# Reshaping a minibinder against an ArsR/SmtB transcription factor

The target is an ArsR/SmtB family transcription factor from Alphaproteobacteria. The binding site lies mostly on its helices, with a few loop residues alongside.

Target sequence: MLNEAEILTVLTALSQETRLRIVRTLVSAFPEGIPAGRLARSVGRSPPTLTFHLRVLEQAGLVQSRREAQSIIYTAMPERLTSLGTGLMEGCCGGRPEFCSPGEPERDIHTVASVRCGTEAGS

The starting design, an 82-residue minibinder: SLKKKKKKFKKFIKRIAKKNGVSKKVIKKFLKKIDNEEVSLLQELESFAEFIEEYDLEFDEEDMEEKIEIIDEYLEIIKAQQ

Structure prediction before any mutation:
Amino acid sequence: MLNEAEILTVLTALSQETRLRIVRTLVSAFPEGIPAGRLARSVGRSPPTLTFHLRVLEQAGLVQSRREAQSIIYTAMPERLTSLGTGLMEGCCGGRPEFCSPGEPERDIHTVASVRCGTEAGS
Amino acid sequence: SLKKKKKKFKKFIKRIAKKNGVSKKVIKKFLKKIDNEEVSLLQELESFAEFIEEYDLEFDEEDMEEKIEIIDEYLEIIKAQQ
Repeated sequence: MLNEAEILTVLTALSQETRLRIVRTLVSAFPEGIPAGRLARSVGRSPPTLTFHLRVLEQAGLVQSRREAQSIIYTAMPERLTSLGTGLMEGCCGGRPEFCSPGEPERDIHTVASVRCGTEAGS
Repeated sequence: SLKKKKKKFKKFIKRIAKKNGVSKKVIKKFLKKIDNEEVSLLQELESFAEFIEEYDLEFDEEDMEEKIEIIDEYLEIIKAQQ
């Protein structure tokens, strides 16, 4: 589970327009990823600018790279986003997960399927 | 130290901008902008990324490697401050 410093690092990395676009683009291309050149064109940035944003995202654990032949392929790490959500929702609604599922009507808590309120991420 | 890392970054910016034909006046103005206590380390990097786009700065392979090294050094300090 992410500690507070790790949560802040991930949130800081996501708190910029280009970096948010990169992450969303790579998530939509998971698990194959996108070559760096195509990614630069997709988000409308020069390669040197893209590299800066990718280093910030890599350090936050949100993306990773691999070499395929002569290309660098970037892929999202969706488990990092899941861990962020779990970390933010730790202790979920003061121990009452039924309050964290928007729109679901309250029912007999003991006999109906419980609402989801951030599944545990395992430590 | 942070002071040494900032000095290294400013020297790099000056060298790259000059190589790309950016005027001394523009370079000086940019360096003054980021040499401000109100500007966070991440904002310094983001400002440089904008500067790269604004002036179409080009990097050879060695310059790209140095840029990544400087970015990584800054990001390590930023992480340690959290």

Every structure and binding verdict here came from computation, with nothing measured in a lab. In each round, a script made two swaps in the running best, and only improvements were carried forward. Residues belong to the binder unless marked as the target's.

## Round 1: glutamate 53 to serine, isoleucine 71 to valine

In a word, the prediction for this pair was worse. Glu53, on helix 3, had packed against the target's Arg45, Ser46 and Thr49, hydrogen-bonding to the last two. The shorter serine barely reached that patch. Val71, on helix 4, still touched target Phe52 and added target Arg55, so the lost hydrogen bonds seemed the likelier cause.

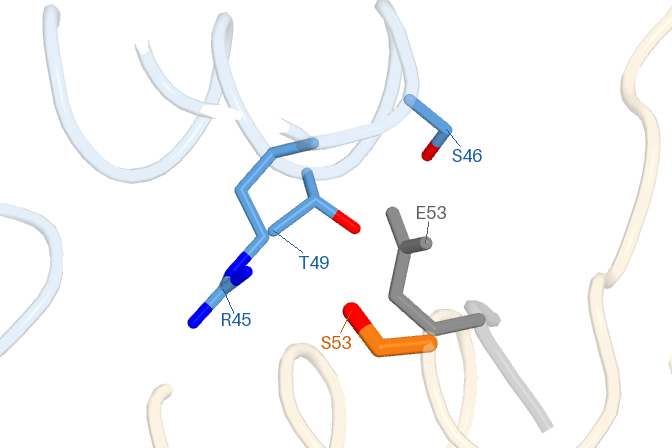
Glutamate 53 to serine near target Arg45, Ser46 and Thr49, with the old side chain gray, the new orange and the target's residues blue. Throughout, dashed lines are the polar contacts of just the one model drawn; the discussion ignores those that don't recur across predictions.

## Round 2: leucine 45 to isoleucine, phenylalanine 59 to tryptophan

This variant was expected to bind far more weakly than the running best, and could not be placed reliably. Leu45 had rested against target Phe52, and Phe59, in a loop, against target Pro48. Both replacements were hydrophobic too, which suggested a problem of shape.

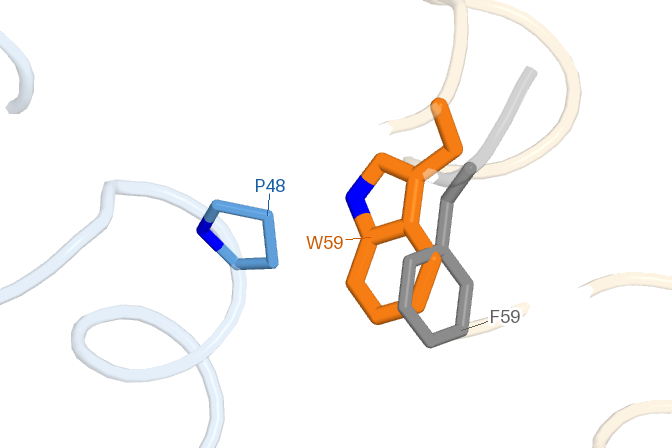
Phenylalanine 59 to tryptophan beside target Pro48.

## Round 3: leucine 42 to aspartate, glutamate 46 to tryptophan

In predicted binding, the running best held a large advantage. No dependable pose emerged. Tryptophan could not replace Glu46's salt bridge to target Arg19, and aspartate put a charge where Leu42 had grazed target Phe52. Either might have hurt.

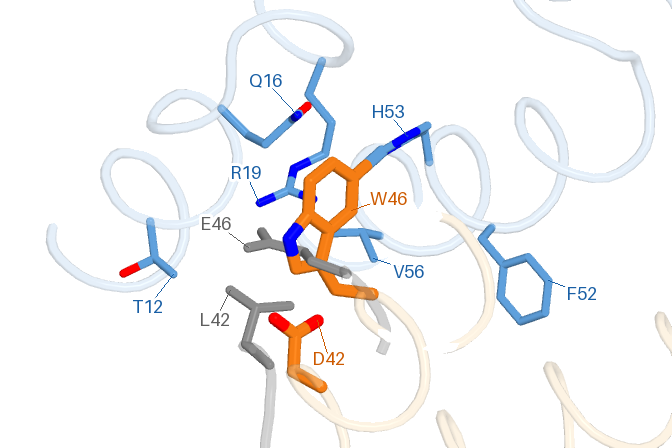
Leucine 42 to aspartate and glutamate 46 to tryptophan near target Arg19 and Phe52.

## Round 4: glutamate 53 to alanine, glutamate 76 to glutamine

These swaps were classed as sharply lowering predicted affinity, leaving the pose uncertain. Glu76 had only brushed target Gln59, so suspicion fell on alanine, whose methyl group cannot make Glu53's hydrogen bonds.

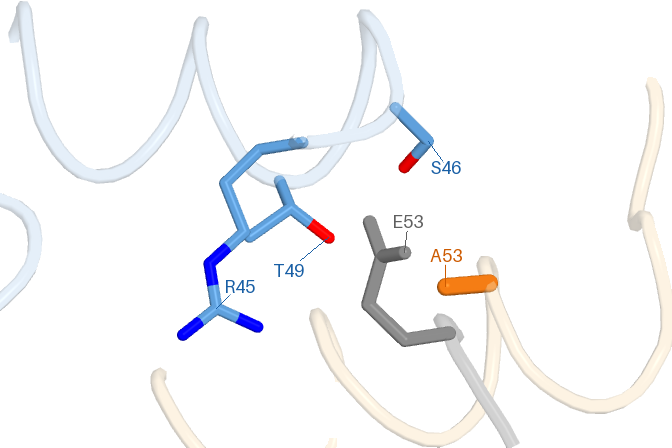
Glutamate 53 to alanine near target Arg45, Ser46 and Thr49.

## Round 5: aspartate 35 to glutamate, isoleucine 71 to valine

With this pair, the modelled binder ended up binding better and became the running best. Val71 and Asp72 gained packing against target Arg55. Lys67 gained a hydrogen bond to target Thr51, while Ile68 lost contact with it. Position 35, on helix 2, made no lasting contact, though neither swap was tested alone. Valine's presence here further implicated serine in round 1.

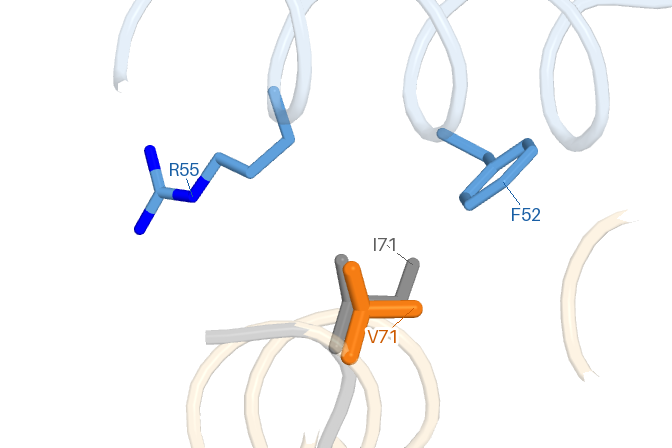
Isoleucine 71 to valine beside target Phe52 and Arg55.

## Round 6: glutamate 53 to leucine, lysine 79 to leucine

Put briefly, the prediction was far worse, without a trustworthy pose. Lys79 had hardly engaged the target. Leucine at 53 offered bulk but no hydrogen-bonding group, probably a poor match for the hydroxyls of target Ser46 and Thr49.

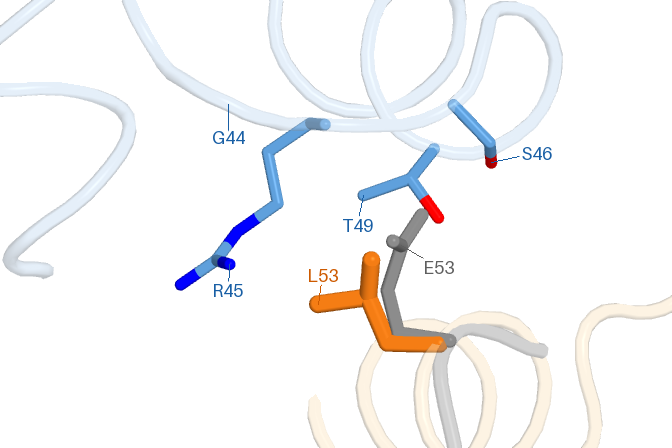
Glutamate 53 to leucine, overlaid on the earlier design's pose, near target Ser46 and Thr49.

## Round 7: glutamate 46 to aspartate, glutamate 65 to alanine

This variant was expected to bind more strongly than the running best, and replaced it. The shorter Asp46 kept the salt bridge to target Arg19 but stopped packing against target Phe52, and Ile52 eased away from target Pro48. Position 65 had no steady contact before or after. The contacts did not explain the gain.

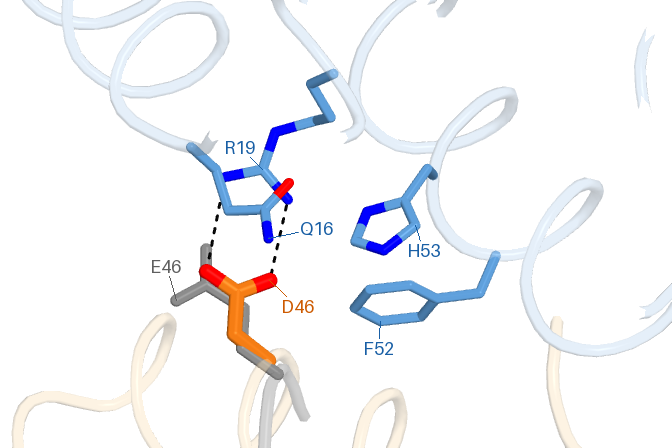
Glutamate 46 to aspartate near target Arg19 and Phe52.

## Round 8: aspartate 46 to glutamate, leucine 75 to glutamate

The computed advantage went heavily to the running best, and the variant found no convincing pose. Glutamate had been workable at 46 earlier, which pointed toward position 75. There, a charge replaced a leucine that had lain against target Val56 and Gln59.

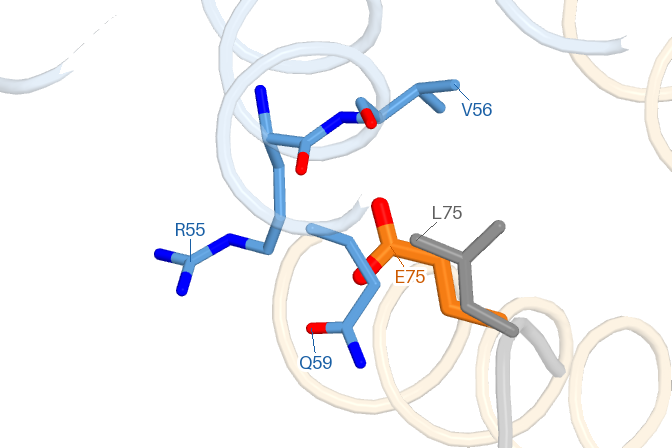
Leucine 75 to glutamate near target Arg55, Val56 and Gln59.

## Round 9: leucine 45 to methionine, isoleucine 52 to methionine

The prediction marked this pair as strongly affinity-lowering. Both methionines touched target Phe52, but Ala49 lost its backbone hydrogen bond to target Thr49. The longer side chains may have nudged helix 3 out of position.

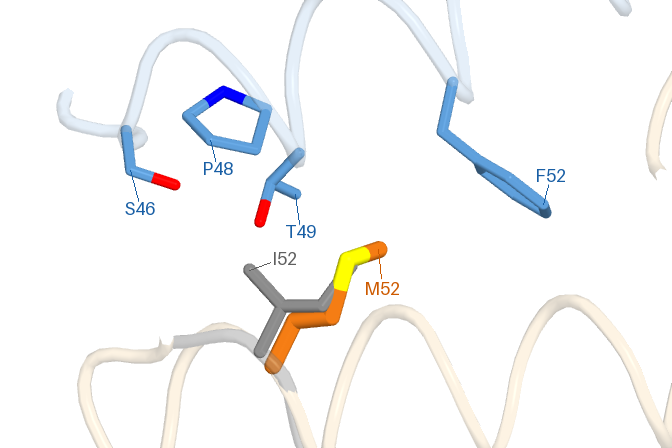
Isoleucine 52 to methionine near target Pro48, Thr49 and Phe52.

## Round 10: phenylalanine 59 to methionine, isoleucine 68 to threonine

Here the modelled binder bound about as well as before, so the running best stayed. Met59 preserved the contact with target Pro48, while Thr68 largely let go of target Arg55. Gains elsewhere, including Leu75's backbone hydrogen bond to target Gln59, may have offset losses such as Ala49's bond to target Thr49.

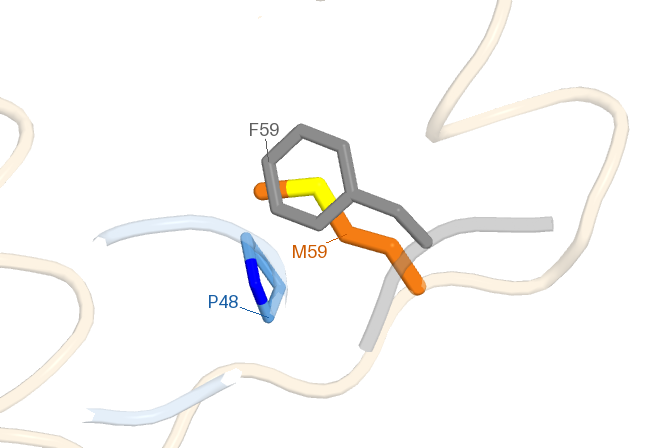
Phenylalanine 59 to methionine beside target Pro48.

## Round 11: glutamate 53 to arginine, glutamine 82 to arginine

The computed verdict, in short, was far worse, with no reliable placement. Arginine at 53 would bring a long, positive side chain toward target Arg45, plausibly causing repulsion or crowding. Replacing Gln82 also endangered its hydrogen bond to target Thr9.

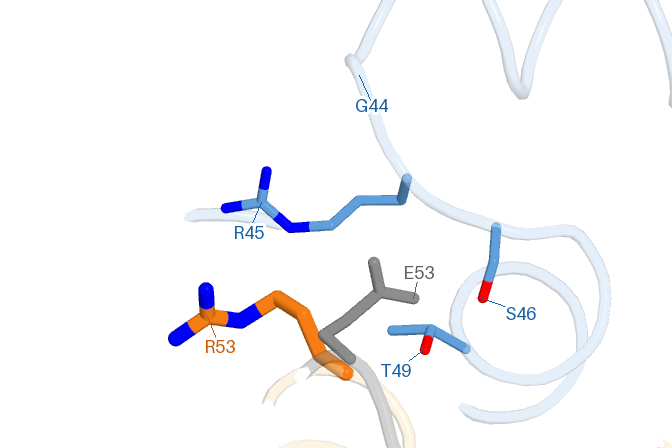
Glutamate 53 to arginine near target Arg45, Ser46 and Thr49.

## Round 12: glutamate 53 to arginine, isoleucine 68 to tryptophan

Much weaker binding was expected here too, and the pose was again unresolved. A second loss strengthened the case against Arg53, although tryptophan might also have crowded target Arg55, where Ile68 had packed.

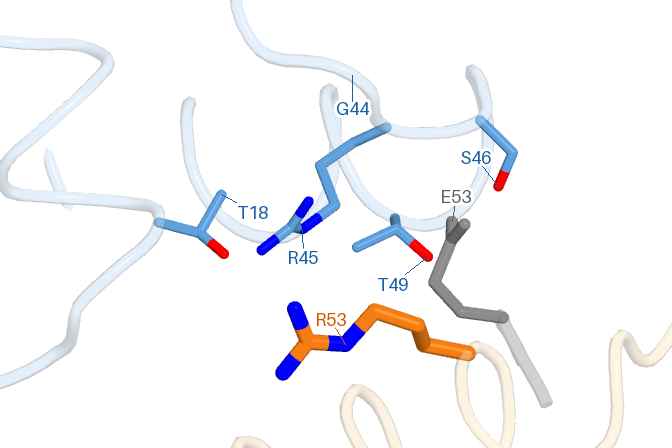
Glutamate 53 to arginine near target Gly44, Arg45, Ser46 and Thr49.

## Round 13: glutamate 50 to glutamine, glutamate 53 to glutamine

Against the running best, predicted binding was a tie, and neither swap was kept. Gln53 retained the hydrogen bonds to target Ser46 and Thr49, while position 50 lost only a faint touch on target Gln16. Hydrogen bonding at 53 apparently mattered more than negative charge.

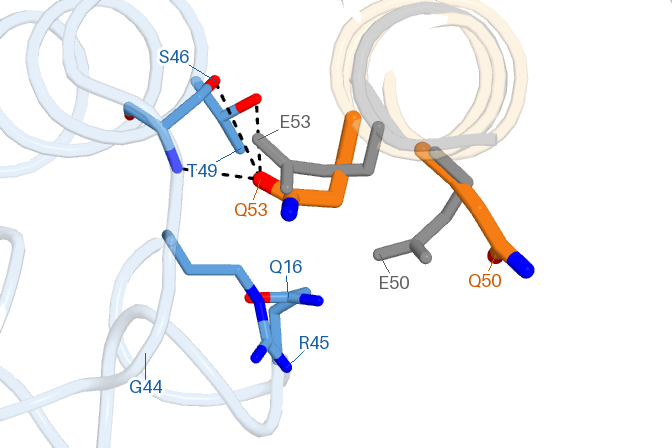
Glutamates 50 and 53 to glutamine near target Gln16, Ser46 and Thr49.

## Round 14: aspartate 46 to serine, lysine 79 to glutamine

This variant was labelled strongly affinity-lowering in the prediction and lacked a credible pose. Lys79 had no stable target contact, so the likelier cost was removing the negative charge that paired with target Arg19.

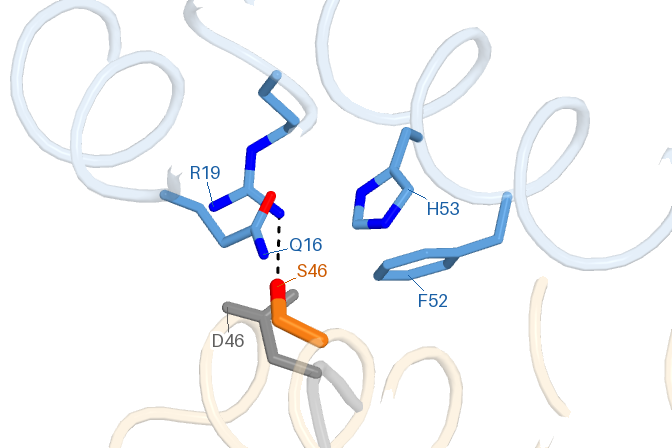
Aspartate 46 to serine near target Arg19 and Phe52.

## Round 15: lysine 79 to leucine, glutamine 82 to aspartate

After these swaps, the modelled binder ended up binding far worse. Leu79 picked up packing against target Thr9, but Asp82 lost glutamine's hydrogen bond to that residue. The hydrophobic contact may have been a poor substitute, though either swap could have been responsible.

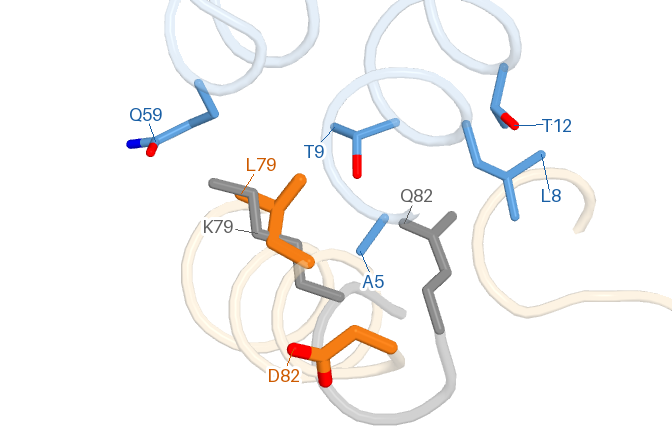
Lysine 79 to leucine and glutamine 82 to aspartate near target Thr9 and Thr12.

## Round 16: glutamate 53 to glutamine, aspartate 72 to glycine

Two words summed up this prediction: far worse. Gln53 kept most of its hydrogen bonds and had been tolerated in round 13, making glycine the stronger suspect. It erased Asp72's salt bridge to target Arg55, and its flexibility may have loosened helix 4.

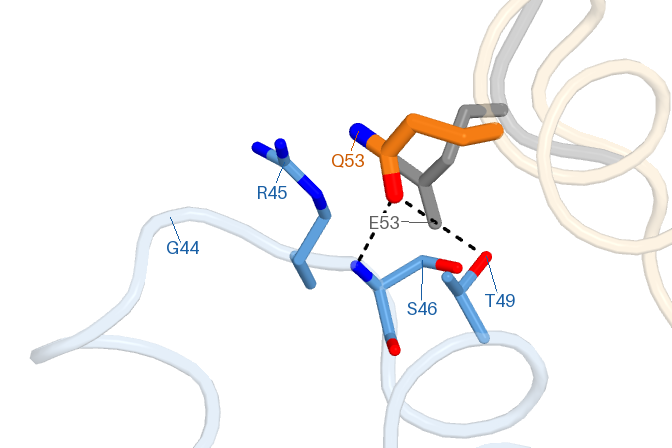
Glutamate 53 to glutamine near target Arg45, Ser46 and Thr49.

## Round 17: leucine 45 to threonine, isoleucine 52 to alanine

This pair was expected to weaken binding greatly, and gave no settled pose. Leu45 had leaned on target Phe52, while Ile52 had skimmed target Pro48. Shrinking both probably removed hydrophobic support from helix 3.

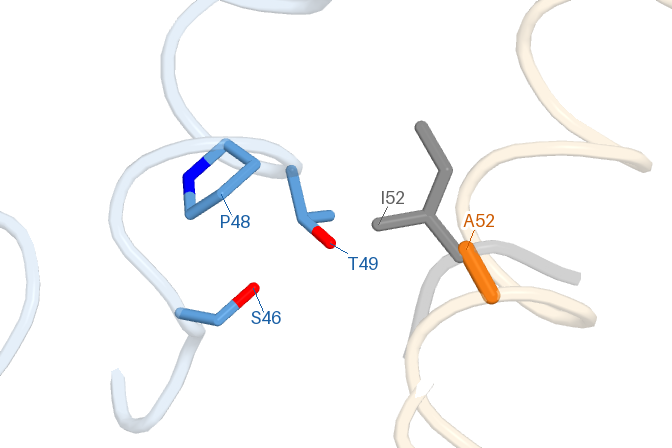
Isoleucine 52 to alanine near target Ser46, Pro48 and Thr49.

## Round 18: lysine 67 to tryptophan, valine 71 to isoleucine

In predicted binding, the advantage went to the variant, which became the running best. Trp67, on helix 4, kept lysine's packing against target Pro48 and the hydrogen bond to its backbone, and traded a bond to target Thr51 for contact with target Phe52. Its broad ring plausibly suited that nonpolar surface. Leu42 also gained contact with target Phe52. Ile71 touched the same residues as valine, hinting that tryptophan mattered more, though it was not isolated.

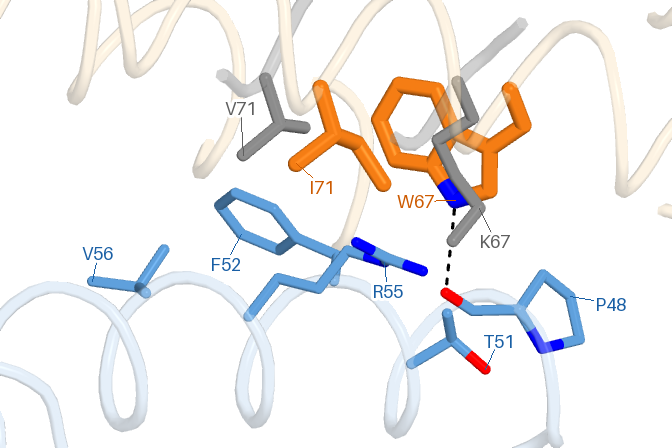
Lysine 67 to tryptophan and valine 71 to isoleucine near target Pro48, Phe52 and Arg55.

## Round 19: aspartate 46 to glutamate, tryptophan 67 to lysine

This double reversal was classed as sharply lowering predicted affinity. Glu46 kept aspartate's contacts, but Lys67 held only the hydrogen bond to target Pro48's backbone. Leu42 and Met64 lost packing as well, consistent with tryptophan supporting a wider hydrophobic patch.

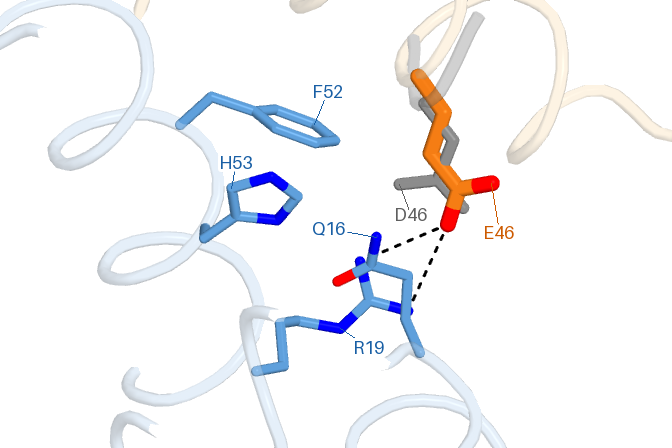
Aspartate 46 to glutamate near target Arg19 and Phe52.

## The final design

The round 18 design was the overall best, predicted to bind far better than the start. It carried aspartate 35 to glutamate, glutamate 46 to aspartate, glutamate 65 to alanine and lysine 67 to tryptophan. Position 71 had returned to isoleucine.

Final sequence: SLKKKKKKFKKFIKRIAKKNGVSKKVIKKFLKKIENEEVSLLQELDSFAEFIEEYDLEFDEEDMAEWIEIIDEYLEIIKAQQ

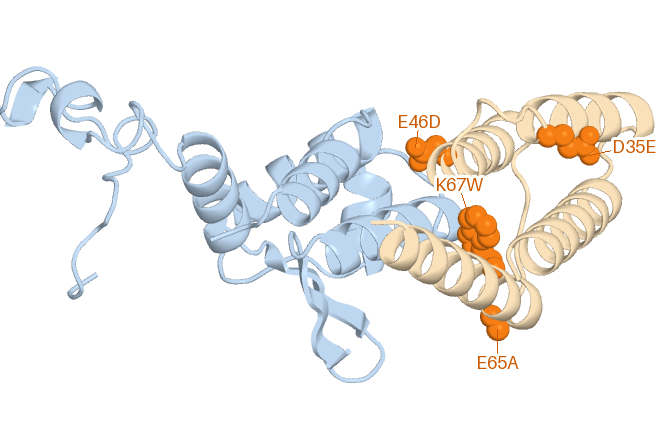
The final complex, with the target pale blue, the binder pale orange and side chains changed from the start as orange spheres.

## What this target wants

The predictions favored hydrophobic cover for the target's Pro48 and Phe52. Ile52, Phe59 and Met64 met the proline, Leu42, Leu45, Ala49 and Ile71 met the phenylalanine, and Trp67 spanned both. Leu75 extended that face to target Val56.

Around it, they favored specific polar partners: acids at 46 and 72 for target Arg19 and Arg55, glutamate or glutamine at 53 for target Ser46 and Thr49, and probably glutamine at 82 for target Thr9.

Because swaps came in pairs, individual lessons remain inferences. The predictions argued against small, nonpolar or positive side chains at 53, removing either salt bridge, adding negative charge at 42 or 75, and replacing Leu45 even with a close relative.